# Tuning a minibinder against a Mur ligase C-terminal domain

The starting design is a 64-residue minibinder that lays two helices against its target, a Mur ligase C-terminal domain-containing protein from a Deltaproteobacteria bacterium. All structures and changes in binding described here come from computation rather than experiment.

Target sequence: MAAVLAATYMGAKPEAIQKTIDNFKPLPHRLELAHHWRGIRFYNDSKATNVDSVVRSLETFSAPIILLAGGRDKEGSYDPLTALVRQGVKMLVLMGEARFRLAKALGNLTCTVVVDDMEAAVPVALGAAAPGDVVLLSPACSSFDHYENYKARGDHFRSLVHKLTAMEVIDETTTCPWISAGRNKRKLNAHN

Starting design: SEELIPLLRLFIKFVEFMQDRYKKKPKKKKDKKDQKKVEKRFQKNMKILFKVFKKRFLKILKKD

Backbone model:
């Protein structure tokens, strides 16, 4: 069945299909992979301003999630997040105007940290993240408490992630060459 | 543990980042109340950062 579908698909409009693939651009701020660092993936889902969008985003990952959420509260219940937060969210980092309401609704389900804003949230998330984890900004709230729009919120997240991971070439690419050849074995005993 | 030194370096980097943010915020006095709010927020954020990293350090030490 898959081979027949593939042959039909390719034979029907091969040039049009290839042009569509070549022109595909991921939607910014909608589960956008913003960075990969030390085996940690960073996703910008700032467009997720409502609970249903966050539910769908959480369902995307099987890896442990550090979830950055919050902003200006919208009417509605956070209850649809309960099972997904319990099952897949390693840490909740809550920010913005809604941070205390989110903590009341979800804070007993997993490790939860309440901070004031994105600039505090990202360092906290990076401190908690381990290789294989996903750091996900999926706010379930509008951005109007601190930002002009959700795009500005997403840009801020991406900028902070890149800034905080950049100055040190810390792991795999520009660490000392002898350490890089040994991969993740340890800092050299000679250093000790 | 091979995880401790990199974590400590990361902690130091984030402390410096938070300190730089505090220094760059406008310190021009509109009144003392606004300046106290900025400092209280900074201290609160630093306390949270210390707590997260302390928990991470303890978890690494207890792996054995």

On binder helix 1, L10 rests on target W37, while F14 and F17 cover a nonpolar surface around target P123 and L164. Binder K13 hydrogen-bonds to the backbone of target L164, M18 touches target A120, and R21 forms a salt bridge with target E119.

On helix 2, binder R41 and K44 pair with target D116. Binder I48, L49, V52 and F53 follow a stretch of small and nonpolar target side chains: V115, P123, V124, G127 and A128. Binder R56 hydrogen-bonds to the target backbone at G127 and A129.

Each round mutates the current lead, the best design so far, and is judged against it.

## Round 1: Q43E

Q43E is expected to leave affinity about the same. Neither glutamine nor glutamate at this helix 2 position makes a steady target contact, so the added charge has no evident partner. The starting design remains the lead.

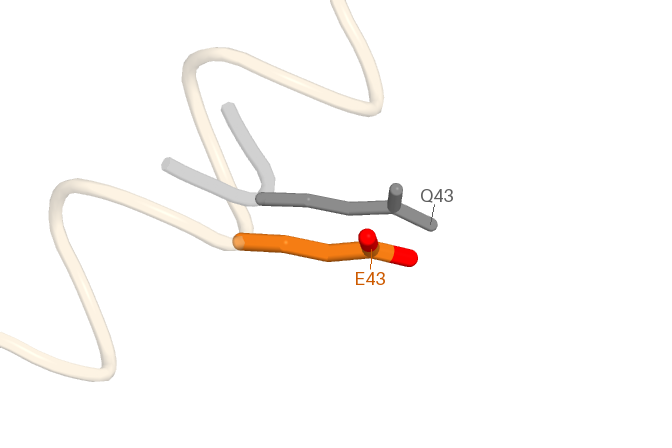
Binder Q43E, with the old side chain gray and the new one orange; target residues, blue in these close-ups, are too distant to appear here. In every panel, a dashed line is a polar contact in that particular model; the description keeps to bonds found in a majority of the models.

## Round 2: L10N

L10N is computed to be strongly unfavorable. Leucine on helix 1 lies against the indole ring of target W37, whereas the asparagine variant cannot be placed reliably on the target. A polar amide is probably a poor substitute for hydrocarbon against this ring. L10 stays.

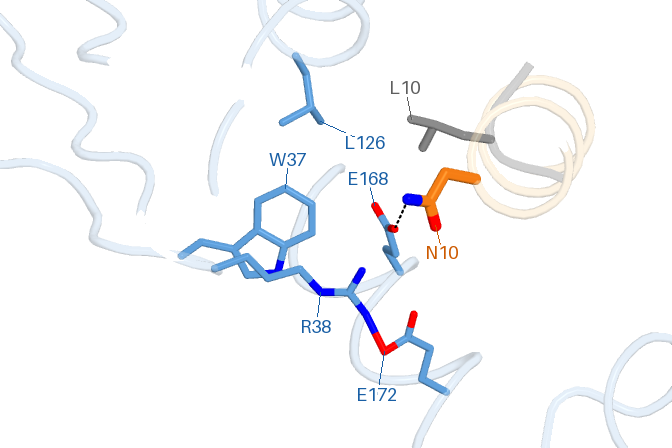
Binder L10N beside target W37, R38 and L126.

## Round 3: V52M

A large drop in affinity is expected from V52M. Binder V52, on helix 2, fits against target G127 and A128, and with methionine the binding mode becomes uncertain. Both side chains are nonpolar, so the compact shape of valine may be what suits this surface. The mutation is dropped.

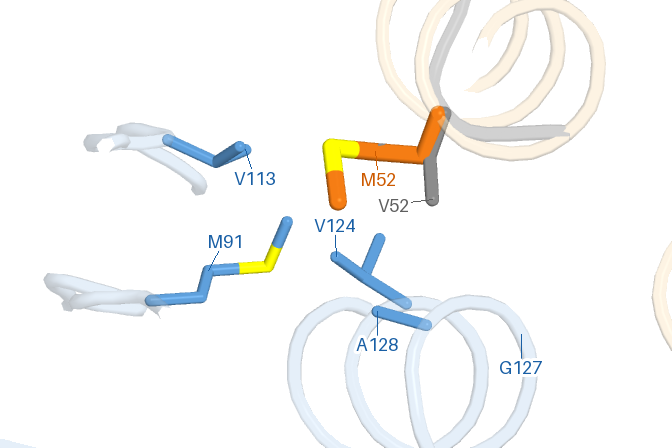
Binder V52M, laid onto the earlier design's pose, near target V124, G127 and A128.

## Round 4: F14R

F14R is expected to reduce affinity sharply. The helix 1 phenylalanine covers target P123, L126 and L164, and no dependable complex emerges with arginine. The likely cost is burying a charged group among side chains that can neither pair with it nor replace its water. The lead keeps F14.

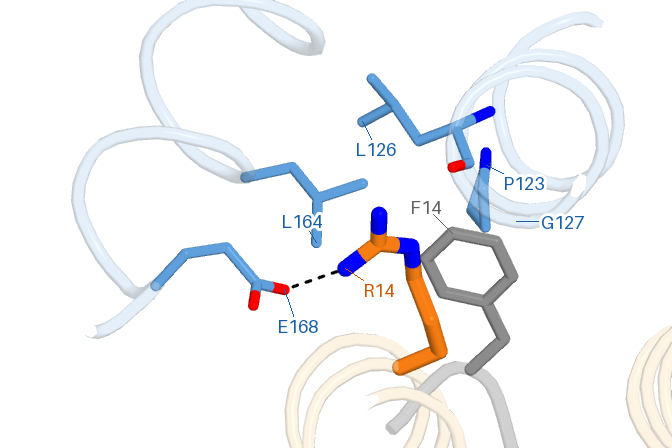
Binder F14R among target P123, L126 and L164.

## Round 5: E2K+I5R+K13L+R41K

Together, E2K+I5R+K13L+R41K are computed to be unfavorable. Binder E2 and I5, early in helix 1, have no lasting target contacts. Binder K13 bonds to the backbone of target L164 and lies along L164, M167 and E168, while R41 on helix 2 pairs with target D116.

The variant has no well-defined placement. Leucine cannot make a side-chain hydrogen bond, and lysine presents its charge differently from arginine, but the blame cannot be divided among these mutations. None is kept.

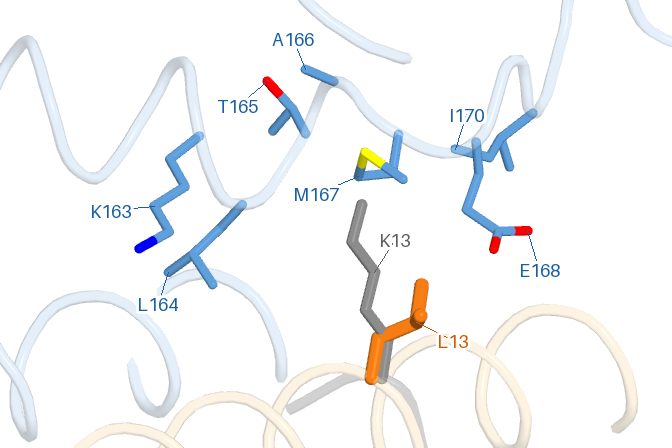
Binder K13L, laid onto the earlier design's pose, near target L164, M167 and E168.

## Round 6: F17I+F53L

F17I+F53L is computed to be highly unfavorable. Binder F17 on helix 1 packs against target P123, L160, K163 and L164, and binder F53 on helix 2 covers target G127. Without these rings, the binder's position is uncertain. Smaller, branched side chains may fail to reproduce their flat contact surfaces, though either mutation could be responsible. Both phenylalanines remain.

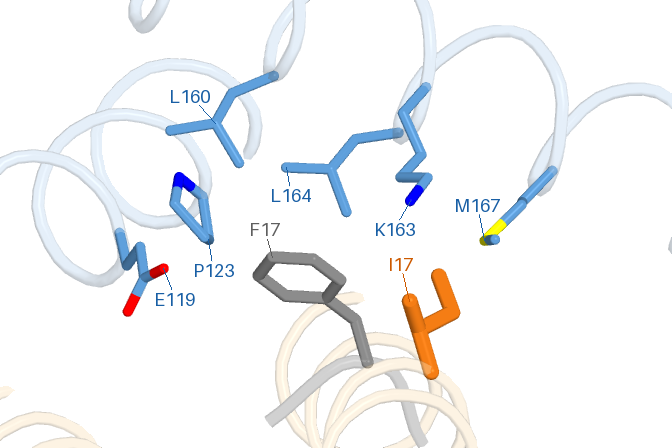
Binder F17I with target P123, L160, K163 and L164.

## Round 7: R21L

R21L is expected to reduce affinity. The helix 1 arginine both leans on target E119 and forms a salt bridge with it, and the leucine variant finds no reliable binding mode. Leucine offers nothing to a carboxylate, which suggests that the charge pairing matters. R21 is retained.

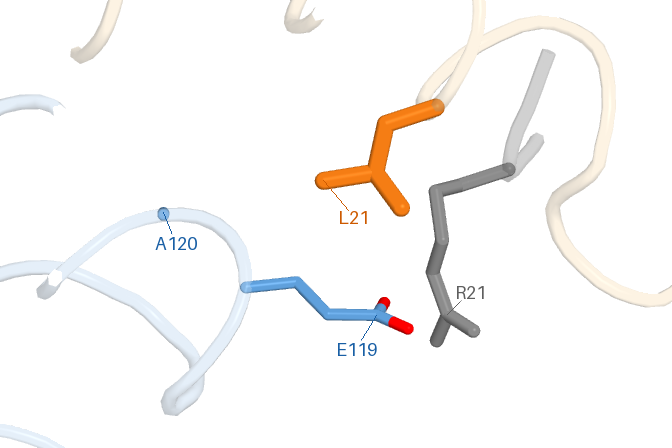
Binder R21L next to target E119 and A120.

## Round 8: K51W

K51W is expected to enhance affinity. The helix 2 lysine has no steady partner, but tryptophan reaches target C111 in a loop and V113 in a strand. Its broad ring plausibly extends the interface over nonpolar surface that was unused.

Elsewhere, binder M18 gains contact with target P123 and binder I48 with target V124, although binder R21 now lies near the like charge of target K163. This variant becomes the current lead.

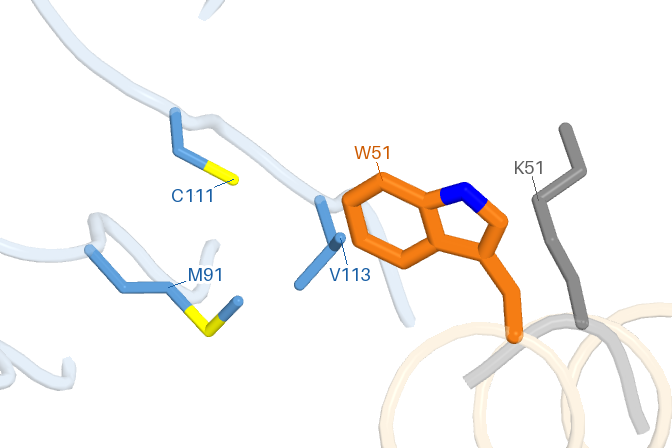
Binder K51W near target M91, C111 and V113.

## Round 9: F17Y+R41V+F53W+R56M

The combination F17Y+R41V+F53W+R56M is computed to be very unfavorable. In the lead, binder F17 sits among target P123, L160, K163 and L164. On helix 2, R41 touches target D116, F53 covers target G127, and R56 bonds to the backbone of target G127 and A129.

No trustworthy complex is predicted for the variant. Enlarged rings and lost arginine interactions could each contribute, and this round cannot separate them. The lead is unchanged.

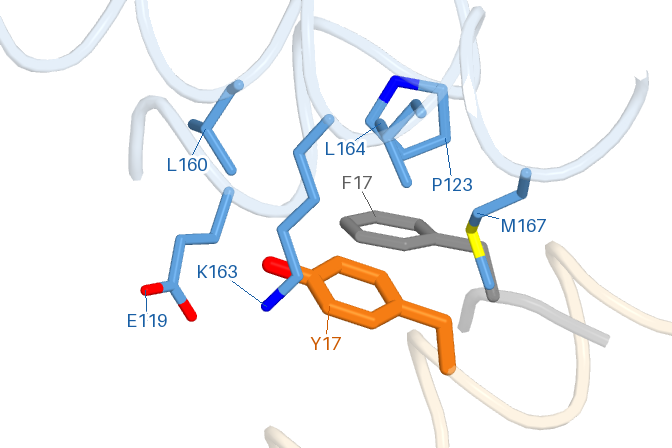
Binder F17Y with target P123, L160, K163 and L164.

## Round 10: F17W

On its own, F17W is expected to reduce affinity greatly. The phenylalanine's fit against target P123, L160, K163 and L164 gives way to an uncertain placement, so being aromatic is evidently not enough. The site may be specific to phenylalanine's size and shape. That would also fit the isoleucine and tyrosine variants, although those carried other mutations. F17 stays.

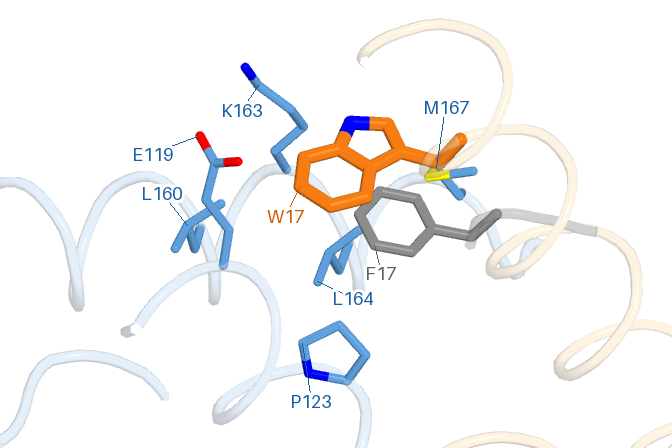
Binder F17W near target E119, P123, L160, K163 and L164.

## Round 11: K13Q+E16I

K13Q+E16I, both on helix 1, is computed to be unfavorable. In the current lead, binder K13 lies on target M167 and hydrogen-bonds to its backbone. Glutamine keeps the packing but bonds to the backbone of target L164 instead. Binder E16 only grazes target C176, and isoleucine has no steady contact.

These modest differences do not clearly explain the result. The pair is discarded.

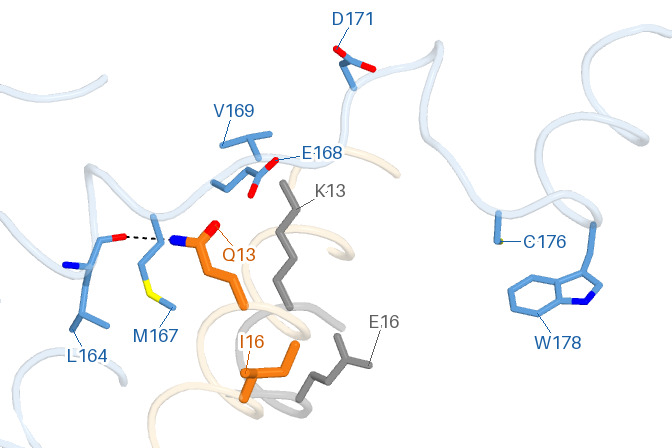
Binder K13Q+E16I near target L164, M167 and C176.

## Round 12: K44F

For K44F, the expectation is a steep reduction in affinity. Binder K44 on helix 2 paired with target D116 at the start but has no steady contact in the current lead. Even so, the phenylalanine variant cannot be positioned with confidence. The contacts offer no explanation, and they show that an apparently idle position is not always free to change. K44 is kept.

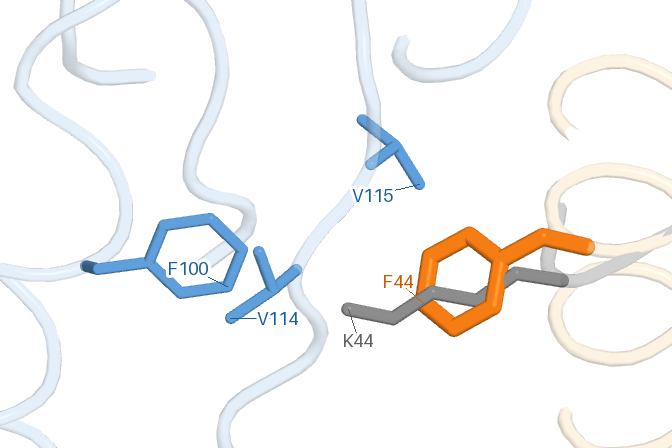
Binder K44F near target F100, V114 and V115.

## Round 13: P6D

P6D is computed to be favorable. Proline, early in helix 1, only brushes target R38, whereas aspartate forms a salt bridge with this loop residue. The new charge also comes near target E168, but the attraction appears to outweigh that repulsion. Removing a proline may additionally help the helix. D6 joins W51 in the current lead.

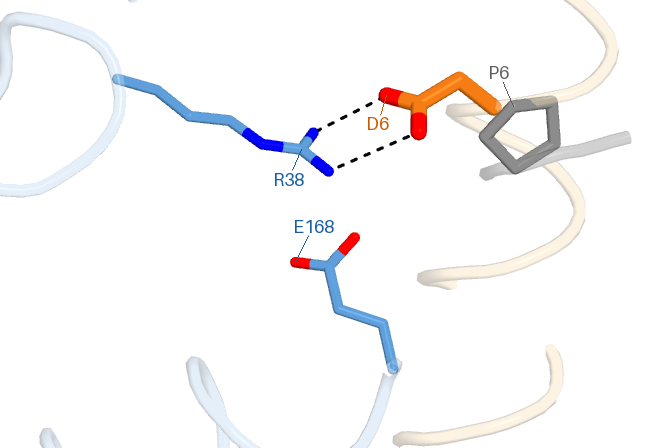
Binder P6D with target R38 and E168.

## Round 14: Q19E+F53T

Q19E+F53T is expected to reduce affinity substantially. Binder Q19 on helix 1 has no steady target partner, while F53 covers target G127, and the variant lacks a dependable binding mode. Glycine leaves the target backbone exposed, a surface that a flat ring can cover and a short threonine probably cannot. F53T is thus the likelier cause, though it is not tested alone. Neither mutation is adopted.

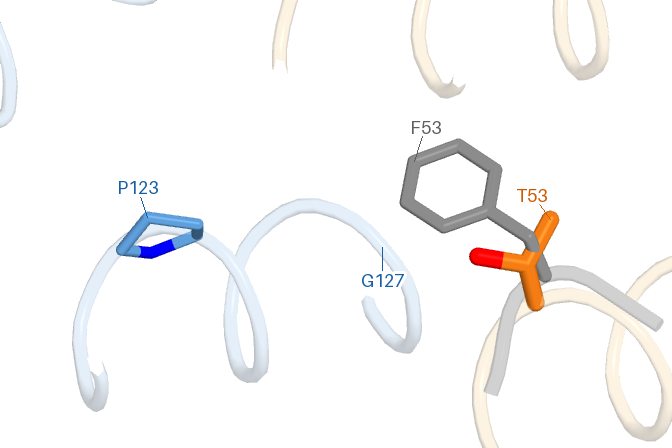
Binder F53T opposite target P123 and G127.

## Round 15: I12R+F14V+Y22H+F42Y

As a set, I12R+F14V+Y22H+F42Y is expected to enhance affinity. Binder positions 12 and 22 on helix 1 and 42 on helix 2 make no steady target contact before or after. Binder V14 retains phenylalanine's contacts with target P123 and L164 but not L126.

The binder also shifts. Its L10 now reaches target L126, and D6 adds packing and a backbone hydrogen bond with target R38. Binder K13 loses a hydrogen bond to the backbone of target L164, and M18 leaves target P123.

No single mutation can take the credit. Set beside F14R, the result suggests that position 14 needs nonpolar character more than a ring. All four mutations enter the lead.

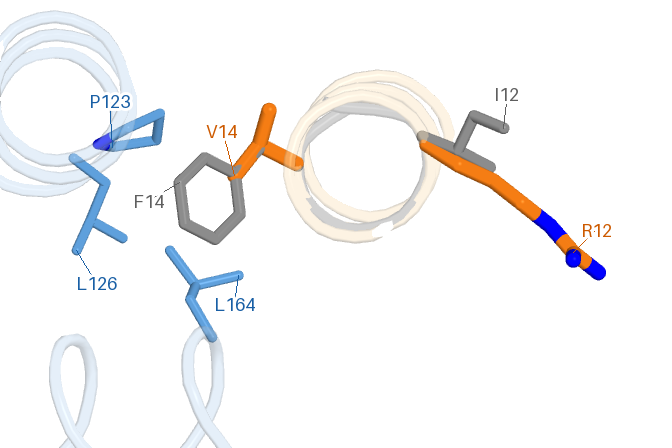
Binder F14V and I12R, with the old binder laid onto the new pose, shown with target P123, L126 and L164.

## Round 16: I48A+L49I

The helix 2 pair I48A+L49I is computed to be favorable. Binder I48 packs against target V113 and V115, while alanine only skims these and V124. Binder I49 keeps leucine's contact with target P123 but gives up V124.

Meanwhile, binder N45 gains packing and a backbone hydrogen bond with target D116. Binder D6 loses its backbone bond to target R38, F17 leaves target P123, and R21 no longer packs against target E119. Less bulk may let helix 2 settle toward D116, although the contacts do not fully account for the gain. Both mutations are carried forward.

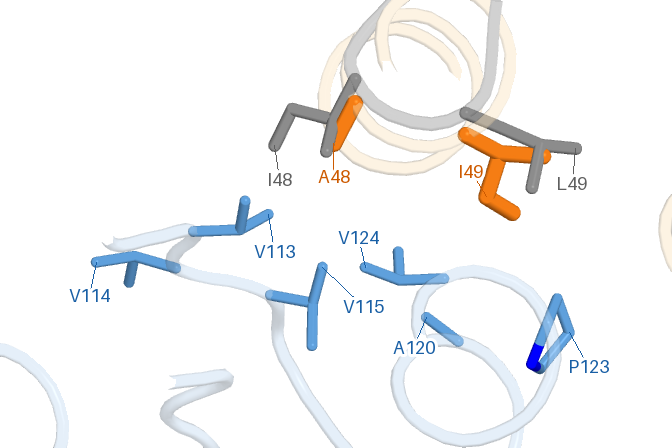
Binder I48A+L49I against target V113, V115, P123 and V124.

## Round 17: V52Q+F53Y

V52Q+F53Y is expected to reduce affinity. Binder Q52 keeps valine's contacts with target G127 and A128 and also reaches M91 and V124. Binder Y53 still covers target G127, adds P123, and hydrogen-bonds to the backbone of both. Binder R41 regains its salt bridge with target D116, but W51 loses target C111.

More contacts need not mean a better design. Burying polar groups may cost more than the new bonds repay, or the loss at W51 may matter. Since glutamine holds a defined pose here and methionine did not, length alone is unlikely to explain position 52. The lead keeps V52 and F53.

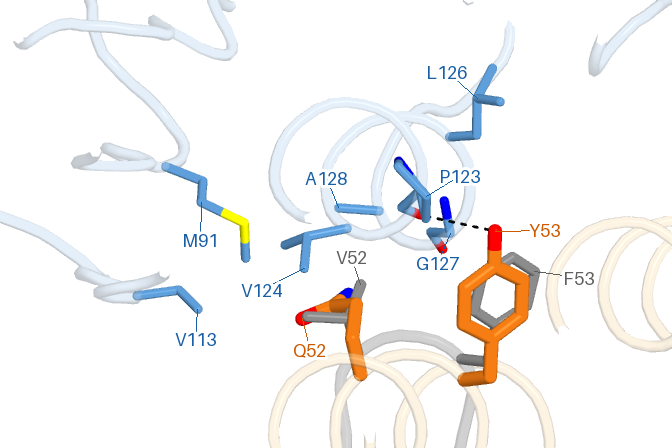
Binder V52Q+F53Y near target M91, P123, V124, G127 and A128.

## The resulting design

The best design is the lead from round 16, carrying P6D+I12R+F14V+Y22H+F42Y+I48A+L49I+K51W. Its interface is modelled with confidence, and it is expected to enhance affinity greatly over the start.

Final design: SEELIDLLRLFRKVVEFMQDRHKKKPKKKKDKKDQKKVEKRYQKNMKAIFWVFKKRFLKILKKD

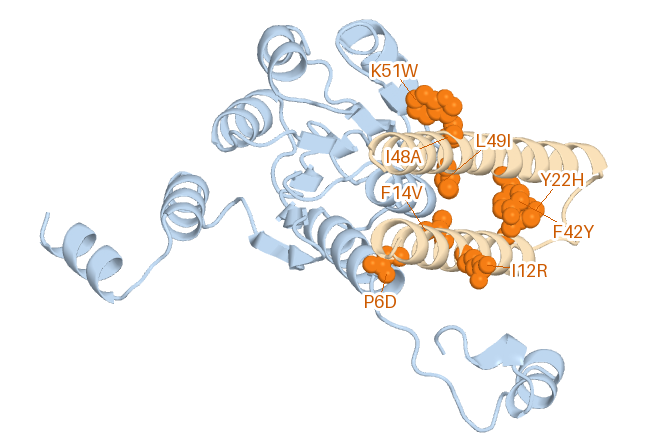
The final complex, with the target pale blue, the binder pale orange and the side chains that differ from the start as orange spheres.

## What this target wants

The predictions favor a nonpolar, closely fitted center. On binder helix 1, that means leucine at 10 against target W37 and L126, a nonpolar residue such as valine at 14 against target P123, and phenylalanine at 17 against target L160, K163 and L164. Binder K13 and M18 flank these, on target L164 and A120.

On helix 2, they favor tryptophan at 51 over target C111 and V113, with compact V52 and flat F53 over the target surface at G127 and A128. Alanine at 48 and isoleucine at 49 are favored as a pair.

Around this center, the preferred design matches polar partners: binder D6 with target R38, R21 with target E119, N45 with the backbone of target D116, and R56 with the backbone of target A129. Binder R41 also rests on target D116.

The predictions argue against polar or charged replacements such as L10N and F14R, against losing the charge at binder position 21, and against tryptophan at 17, methionine at 52 or phenylalanine at 44. Every variant that replaces binder F53 also fares worse, though always alongside other mutations.